Interviewer: The target is the bacterial flagellar protein FlgN: MSKQLKQAFLEDLTSYLKYLNHLLTSSLQIKELSEQKDVEALDLAINNRERLLKILHVYKAKVEEKLDQKDRLSFGPEFYQNFEKIEEDIQIFLNFIKKIDKQAIDGLNREKREMVKQISSFSKIKSYLKAV

The starting binder is a nanobody: QVQLVESGGGLVRPGGSLRLSCAASGSTSSIGPMGWYRQAPGKQRELVARIFRYGTINYADSVKGRFTISRDNAKNAVYLQMNSLKPEDTAVYYCNAGDRLWGDIQYWGQGTQVTVSS

This is the structural model for those sequences.
Amino acid sequence: MSKQLKQAFLEDLTSYLKYLNHLLTSSLQIKELSEQKDVEALDLAINNRERLLKILHVYKAKVEEKLDQKDRLSFGPEFYQNFEKIEEDIQIFLNFIKKIDKQAIDGLNREKREMVKQISSFSKIKSYLKAV
Amino acid sequence: QVQLVESGGGLVRPGGSLRLSCAASGSTSSIGPMGWYRQAPGKQRELVARIFRYGTINYADSVKGRFTISRDNAKNAVYLQMNSLKPEDTAVYYCNAGDRLWGDIQYWGQGTQVTVSS
């Protein structure tokens, strides 16, 4: 029972780390596509990222659930110290992902503001022409 | 739903010591890392020290050897012993706690003033 729980925990954590790496790749791809102004490819990449986030939430919840179980005390002190190092690394990794995402969002917001300016000017001209 | 209450700030002379305390209440079973951040006027908030539930500790380079963080899991409390205080340590010190895994959800205290001055 304890061995099965330990293996399931490590498998869930490994799956989380795998999909976290995919999330980094997705963020880098979205940043690159946002700079290339390829709207169709960007939309597909954003949809795929949403699926990755759902998968990550599932595995995080599975890891949390197993940490709450009574059998977690069967891990020795060295396991928990190593796990805390992994938690620290995950936080660094997530912060790096957030930085990449902010760069992509900032670029898109600049482009959106420019489009809104152009549309607003065009709408004012159309209104003026109708009044004439 | 976690509330953090700090205490122990104040005014000290350079070279003096202070001990900050922070107690967590509410849904404390969800708390993982706990620690202290500080913010001086005109600067960004910076990590001072952080301690994880099982004892892993991080310190800012500027406080290593002078500050000691500790944690009482039974009381859901975190402490910062600050020795050899310098004028550069003057700031508002904020207690912080993160959610159990990697701190995506964070809770903050209201802050306690620490002033190091002649």

How does it sit?

Designer: Every structure and effect here is a computed prediction, with no binding measured. Numbering is sequential along each chain, not an antibody scheme. The binder's CDR2 loop lies against helical target residues Tyr80, Glu84 and Glu88, while CDR3 reaches target Lys60, Val63, Leu67, Asp68 and Leu94. This design is our first reference.

Interviewer: Does changing binder phenylalanine 52 to arginine, leucine 101 to phenylalanine and tryptophan 102 to leucine gain or lose affinity?

Designer: It gains a great deal of predicted affinity and becomes the reference. Arg52 keeps the packing against target Glu84 and Glu88, adding salt bridges to Glu87 and Glu88 and a hydrogen bond to Gln91. Phe101 extends its contacts to target Glu64, Leu67, Phe83 and Glu87. Leu102 trades target Lys60 and Leu94 for Tyr16, Glu87 and Ile90. Charge matching and broader packing plausibly help, though their shares cannot be separated.

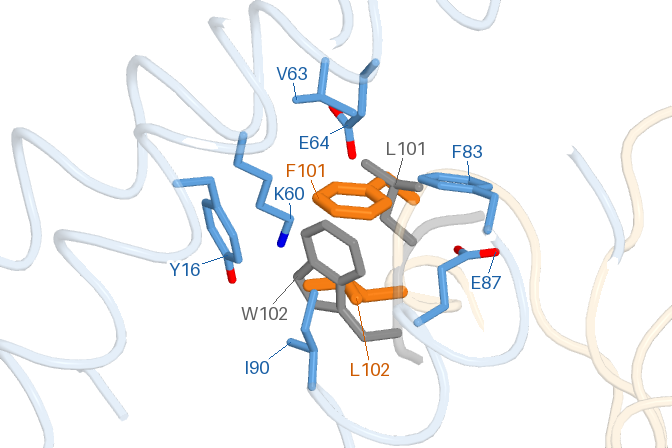
Leucine 101 to phenylalanine and tryptophan 102 to leucine (old gray, new orange), with target residues including Tyr16, Lys60 and Phe83 in blue. The close-ups each come from a single predicted structure, whose polar contacts are dashed; a bond that most other predictions lack is treated as absent in the text.

Interviewer: Is serine 29 to arginine, with glycine 103 to proline, likely to strengthen binding?

Designer: Yes, likely, and both carry forward. Neither old residue had a stable contact. In a shifted pose, Arg29 lies against target Glu64 and forms a salt bridge with Asp68, while Pro103 rests on target Gln91, Leu94 and Asn95. Arginine suits that acidic patch, and proline may also stiffen CDR3.

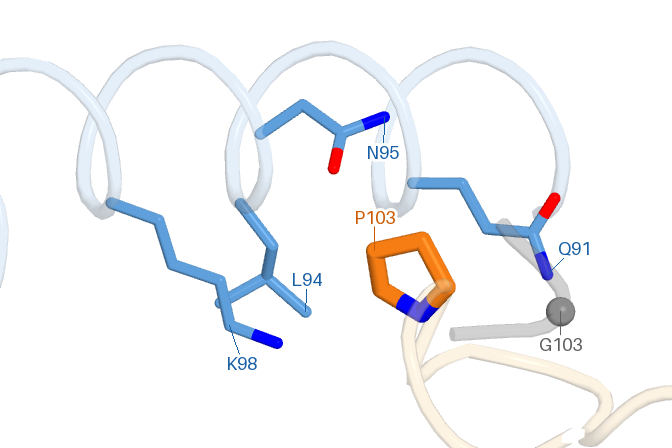
Glycine 103 to proline near target Gln91, Leu94 and Asn95, with the old binder overlaid on the new pose.

Interviewer: Would it bind better or worse after arginine 29 to histidine and glycine 55 to arginine?

Designer: Worse, by prediction, so the reference stays. His29, shorter and mostly uncharged, loses the salt bridge to target Asp68, a plausible cost. Arg55 offers little in return, only grazing target Glu84, as glycine did.

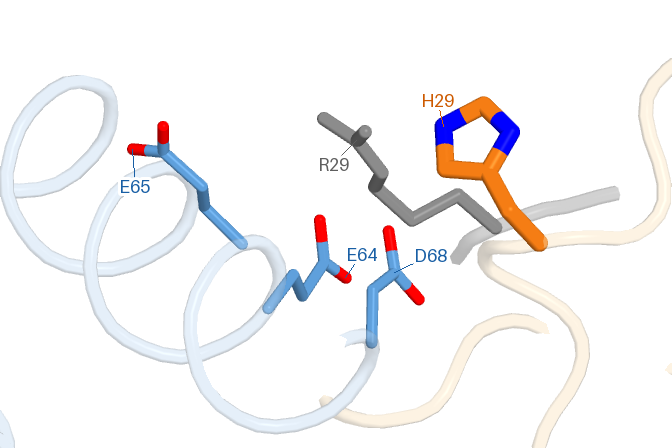
Arginine 29 to histidine beside target Glu64, Glu65 and Asp68.

Interviewer: Tell me whether glycine 55 to alanine with phenylalanine 101 to threonine gains or loses affinity.

Designer: It is predicted to lose heavily. In the reference, Phe101 nestles among target Tyr16, Lys60, Phe83, Glu87 and Ile90, a space that small, polar threonine probably cannot fill. The variant has no reliable pose, however, and Ala55 may contribute.

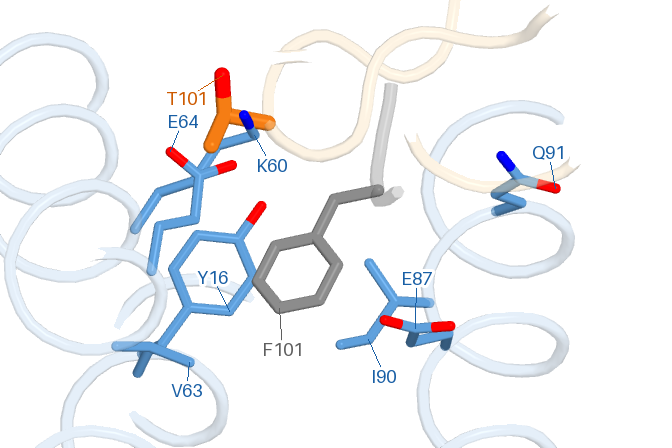
Phenylalanine 101 to threonine, overlaid on the earlier pose, near target Tyr16, Lys60 and Ile90.

Interviewer: Are arginine 52 to asparagine, tyrosine 54 to lysine and threonine 56 to arginine likely to strengthen binding?

Designer: No, they are expected to weaken it greatly. Arg52's salt bridges go, along with Tyr54's packing on target Lys70 and Tyr80 and Thr56's hydrogen bonds to target Gln81 and Glu84. The binder moves, and none of the replacements finds a lasting partner. Positive charge alone seems insufficient here.

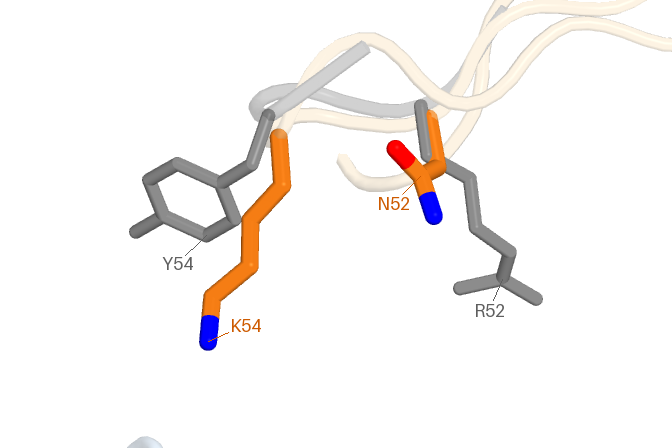
Tyrosine 54 to lysine and arginine 52 to asparagine, with the old binder overlaid on the new pose.

Interviewer: Would binding be better or worse after arginine 52 to valine and aspartate 99 to tyrosine?

Designer: Much worse, as modelled. Valine cannot pair with target Glu87 and Glu88, and tyrosine cannot reproduce Asp99's salt bridge to target Lys60. That reasoning rests on the old contacts, since the new placement is uncertain.

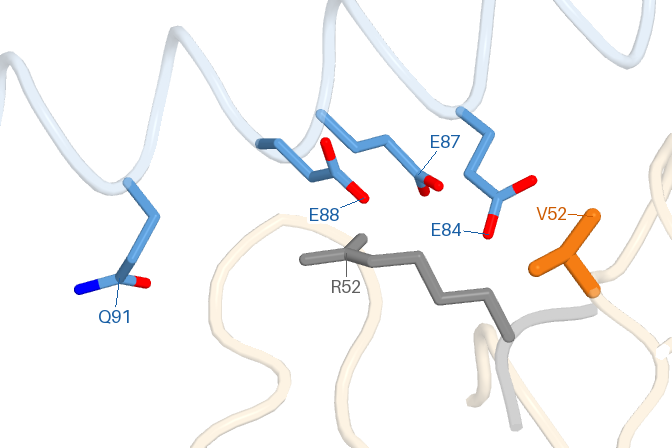
Arginine 52 to valine, with target Glu84, Glu87, Glu88 and Gln91.

Interviewer: Does aspartate 99 to threonine with proline 103 to glutamine gain or lose affinity?

Designer: It loses much of its computed affinity. The pose changes, Thr99 lets go of target Lys60, and Gln103 merely brushes target Gln91, where proline also covered Leu94 and Asn95. Either loss could unseat CDR3.

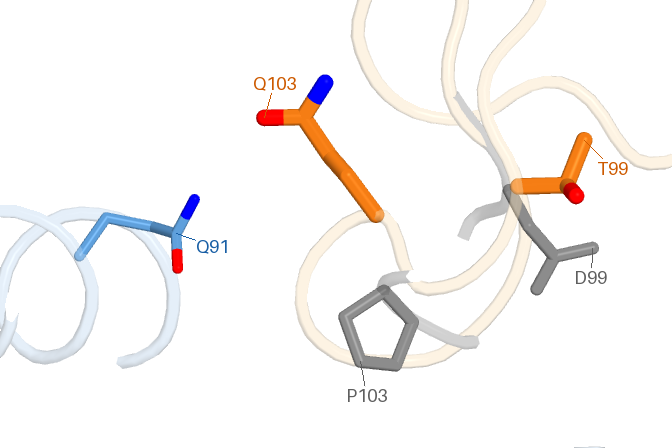
Proline 103 to glutamine and aspartate 99 to threonine near target Gln91, with the old binder overlaid on the new pose.

Interviewer: Is phenylalanine 101 to valine, with proline 103 to leucine, likely to strengthen binding?

Designer: No, predicted binding falls sharply, and no dependable pose emerges. Both replacements are hydrophobic, so shape may matter: valine lacks phenylalanine's reach, and leucine lacks proline's backbone constraint.

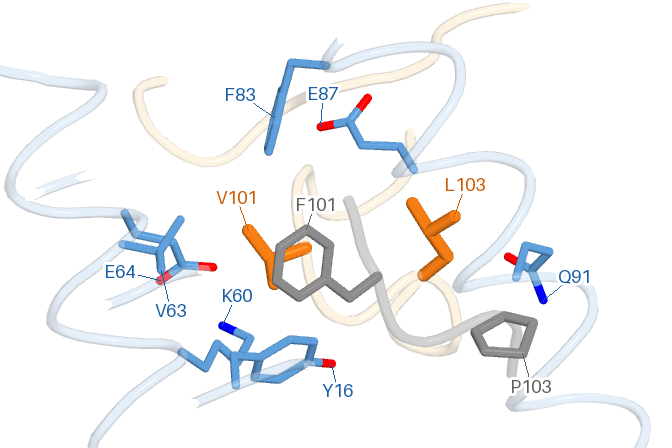
Phenylalanine 101 to valine and proline 103 to leucine, with target Tyr16, Phe83 and Gln91.

Interviewer: Better or worse after arginine 29 to tyrosine and arginine 100 to asparagine?

Designer: Far worse, the prediction says. The arginines formed salt bridges with target Asp68 and Glu87, respectively. In an altered pose, Tyr29 leans on target Leu67, and Asn100 hydrogen-bonds to target Glu87 and Gln91. These neutral contacts seem poor substitutes on an acidic surface.

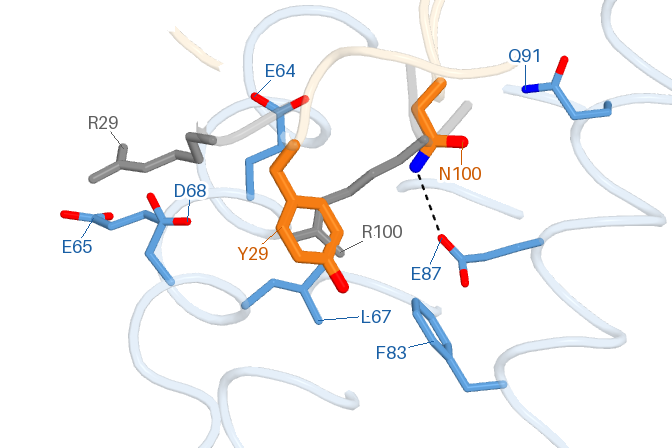
Arginine 100 to asparagine and arginine 29 to tyrosine, with target Leu67, Asp68 and Glu87.

Interviewer: Tell me whether threonine 56 to leucine with aspartate 104 to serine gains or loses affinity.

Designer: It gains predicted affinity and becomes the reference. Leu56 gives up threonine's side-chain hydrogen bonds but keeps the backbone bond to target Glu84 and lies along Glu84, Lys85 and Glu88, whose carbon stems can accommodate a nonpolar neighbour. Ser104 exchanges a salt bridge to target Lys98 for packing and hydrogen bonds with the target's terminal Val132. Either exchange could supply the benefit.

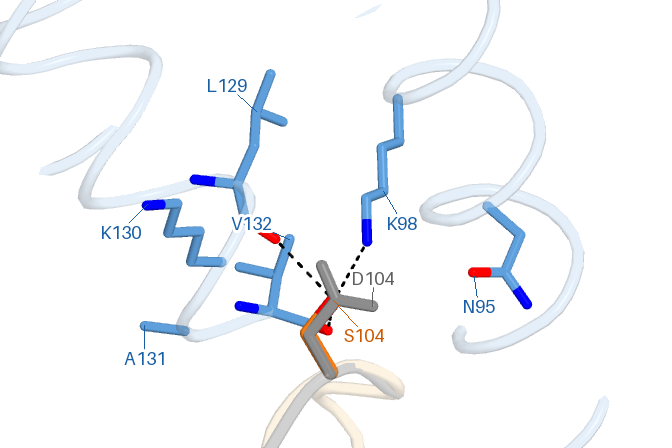
Aspartate 104 to serine near target Lys98, Ala131 and Val132.

Interviewer: Are tyrosine 54 to histidine and glycine 55 to asparagine likely to strengthen binding?

Designer: No, a large weakening is expected. His54 leaves target Lys70 and Tyr80 for Glu87, and Asn55 loses glycine's backbone hydrogen bond to target Glu84. As the binder shifts, Arg52 loses its bridge to target Glu87, suggesting that these neighbours help position it.

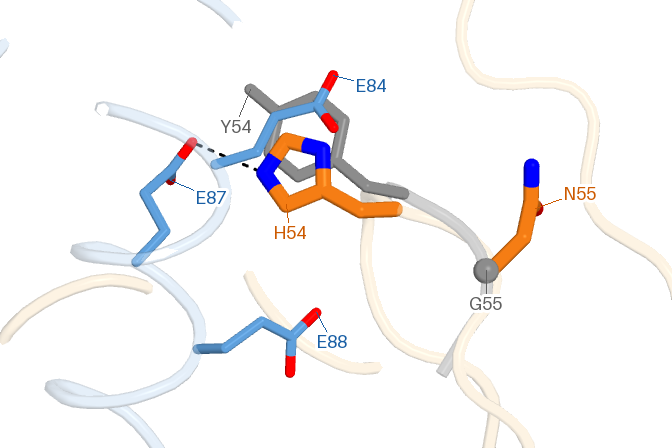
Tyrosine 54 to histidine and glycine 55 to asparagine near target Glu84 and Glu87, with the old binder overlaid on the new pose.

Interviewer: Would it bind better or worse after arginine 50 to glutamine, leucine 102 to glycine and isoleucine 105 to glycine?

Designer: Much worse, as computed. Leu102's packing on target Lys60 disappears, but Arg50 and Ile105 had only marginal contacts to lose. Those losses hardly explain the size of the drop; two glycines may loosen CDR3.

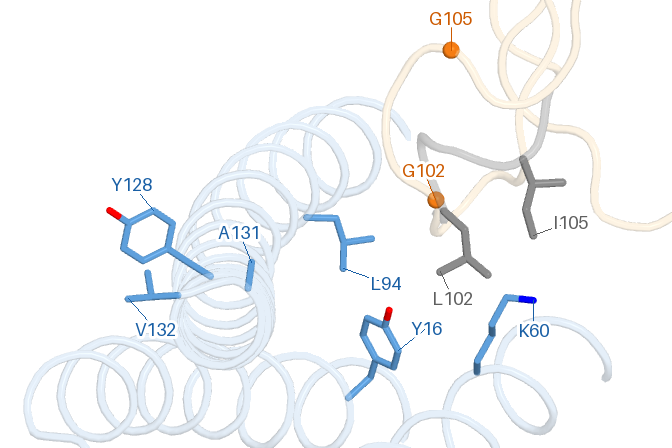
Leucine 102 and isoleucine 105 to glycine, with target Lys60, Leu94 and Val132.

Interviewer: Does arginine 52 to glycine with glycine 55 to serine gain or lose affinity?

Designer: Modelled affinity drops steeply. Ser55 preserves the backbone bond to target Glu84 and adds contact with Gln81. Gly52 forfeits the bonds to target Glu87, Glu88 and Gln91, a plausible cause, though not an isolated one.

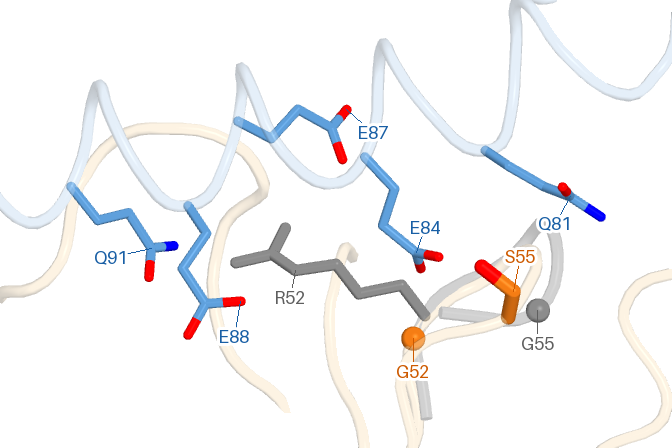
Arginine 52 to glycine and glycine 55 to serine, with target Gln81, Glu84, Glu87 and Glu88.

Interviewer: Are tyrosine 54 to phenylalanine, leucine 56 to methionine and proline 103 to valine likely to strengthen binding?

Designer: No, they are predicted to weaken it severely. Phe54 and Met56 retain their predecessors' contacts. Val103, however, keeps only target Gln91, and binder Ser104 loses its packing and backbone pairing with target Val132. That hints at a disturbed CDR3, without clearing the other changes.

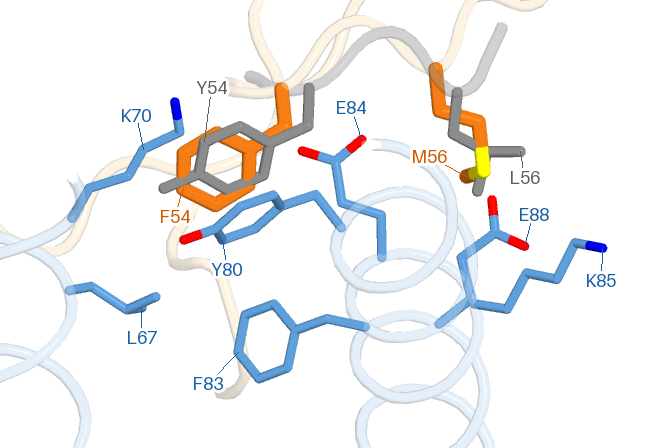
Tyrosine 54 to phenylalanine and leucine 56 to methionine, with target Lys70, Tyr80, Glu84 and Lys85.

Interviewer: Better or worse after leucine 102 to aspartate and proline 103 to arginine?

Designer: Far worse, by prediction, with no trustworthy pose. Charges replace nonpolar side chains that rested on target Lys60 and around Leu94, which may spoil both packing and loop shape.

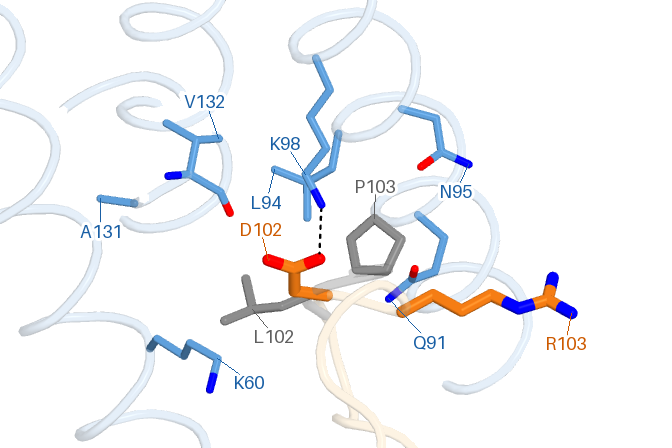
Leucine 102 to aspartate and proline 103 to arginine, with target Lys60, Leu94 and Lys98.

Interviewer: Do serine 30 to asparagine, arginine 52 to tyrosine and proline 103 to alanine gain or lose affinity?

Designer: They bring a large predicted loss. The pose moves, and Asn30 bonds to target Lys70 instead of Lys60 and Glu64. Tyr52 hydrogen-bonds to target Glu88 but cannot form salt bridges, and Ala103 only skims the surface. All three loops seem to suffer.

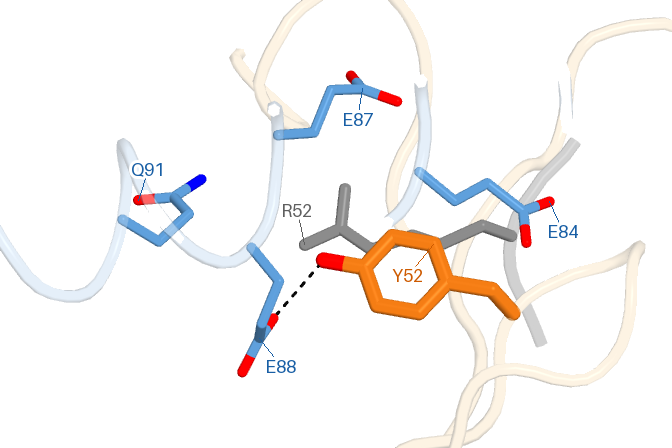
Arginine 52 to tyrosine beside target Glu84, Glu87, Glu88 and Gln91.

Interviewer: Which design comes out best?

Designer: The one combining Arg29, Arg52, Leu56, Phe101, Leu102, Pro103 and Ser104, predicted to bind far better than the start, with a confidently modelled interface. Its sequence is: QVQLVESGGGLVRPGGSLRLSCAASGSTRSIGPMGWYRQAPGKQRELVARIRRYGLINYADSVKGRFTISRDNAKNAVYLQMNSLKPEDTAVYYCNAGDRFLPSIQYWGQGTQVTVSS

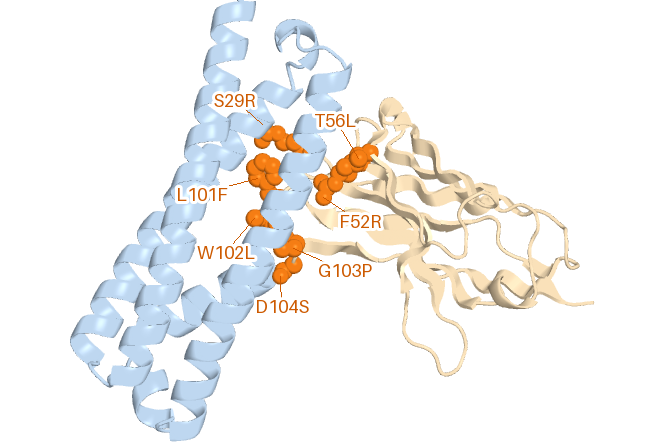
The final complex, target pale blue and binder pale orange, with side chains that differ from the start as orange spheres.

Interviewer: What does this target want from a binder?

Designer: The predictions favor arginines at binder positions 29, 52 and 100, facing target Glu64, Asp68, Glu87 and Glu88, with binder Ser30 and Asp99 meeting target Lys60. In CDR2, they favor aromatic Tyr54, small Gly55 and nonpolar Leu56, with backbone hydrogen bonds to target Glu84. In CDR3, they favor a large aromatic at 101, leucine at 102, proline at 103 and a small polar residue at 104 beside target Val132.

Because the changes came in groups, these individual preferences are inferences. The predictions argue against removing those arginines, adding charges without partners, shrinking Phe101, putting glycines into CDR3 or replacing Pro103, even with another hydrophobic residue.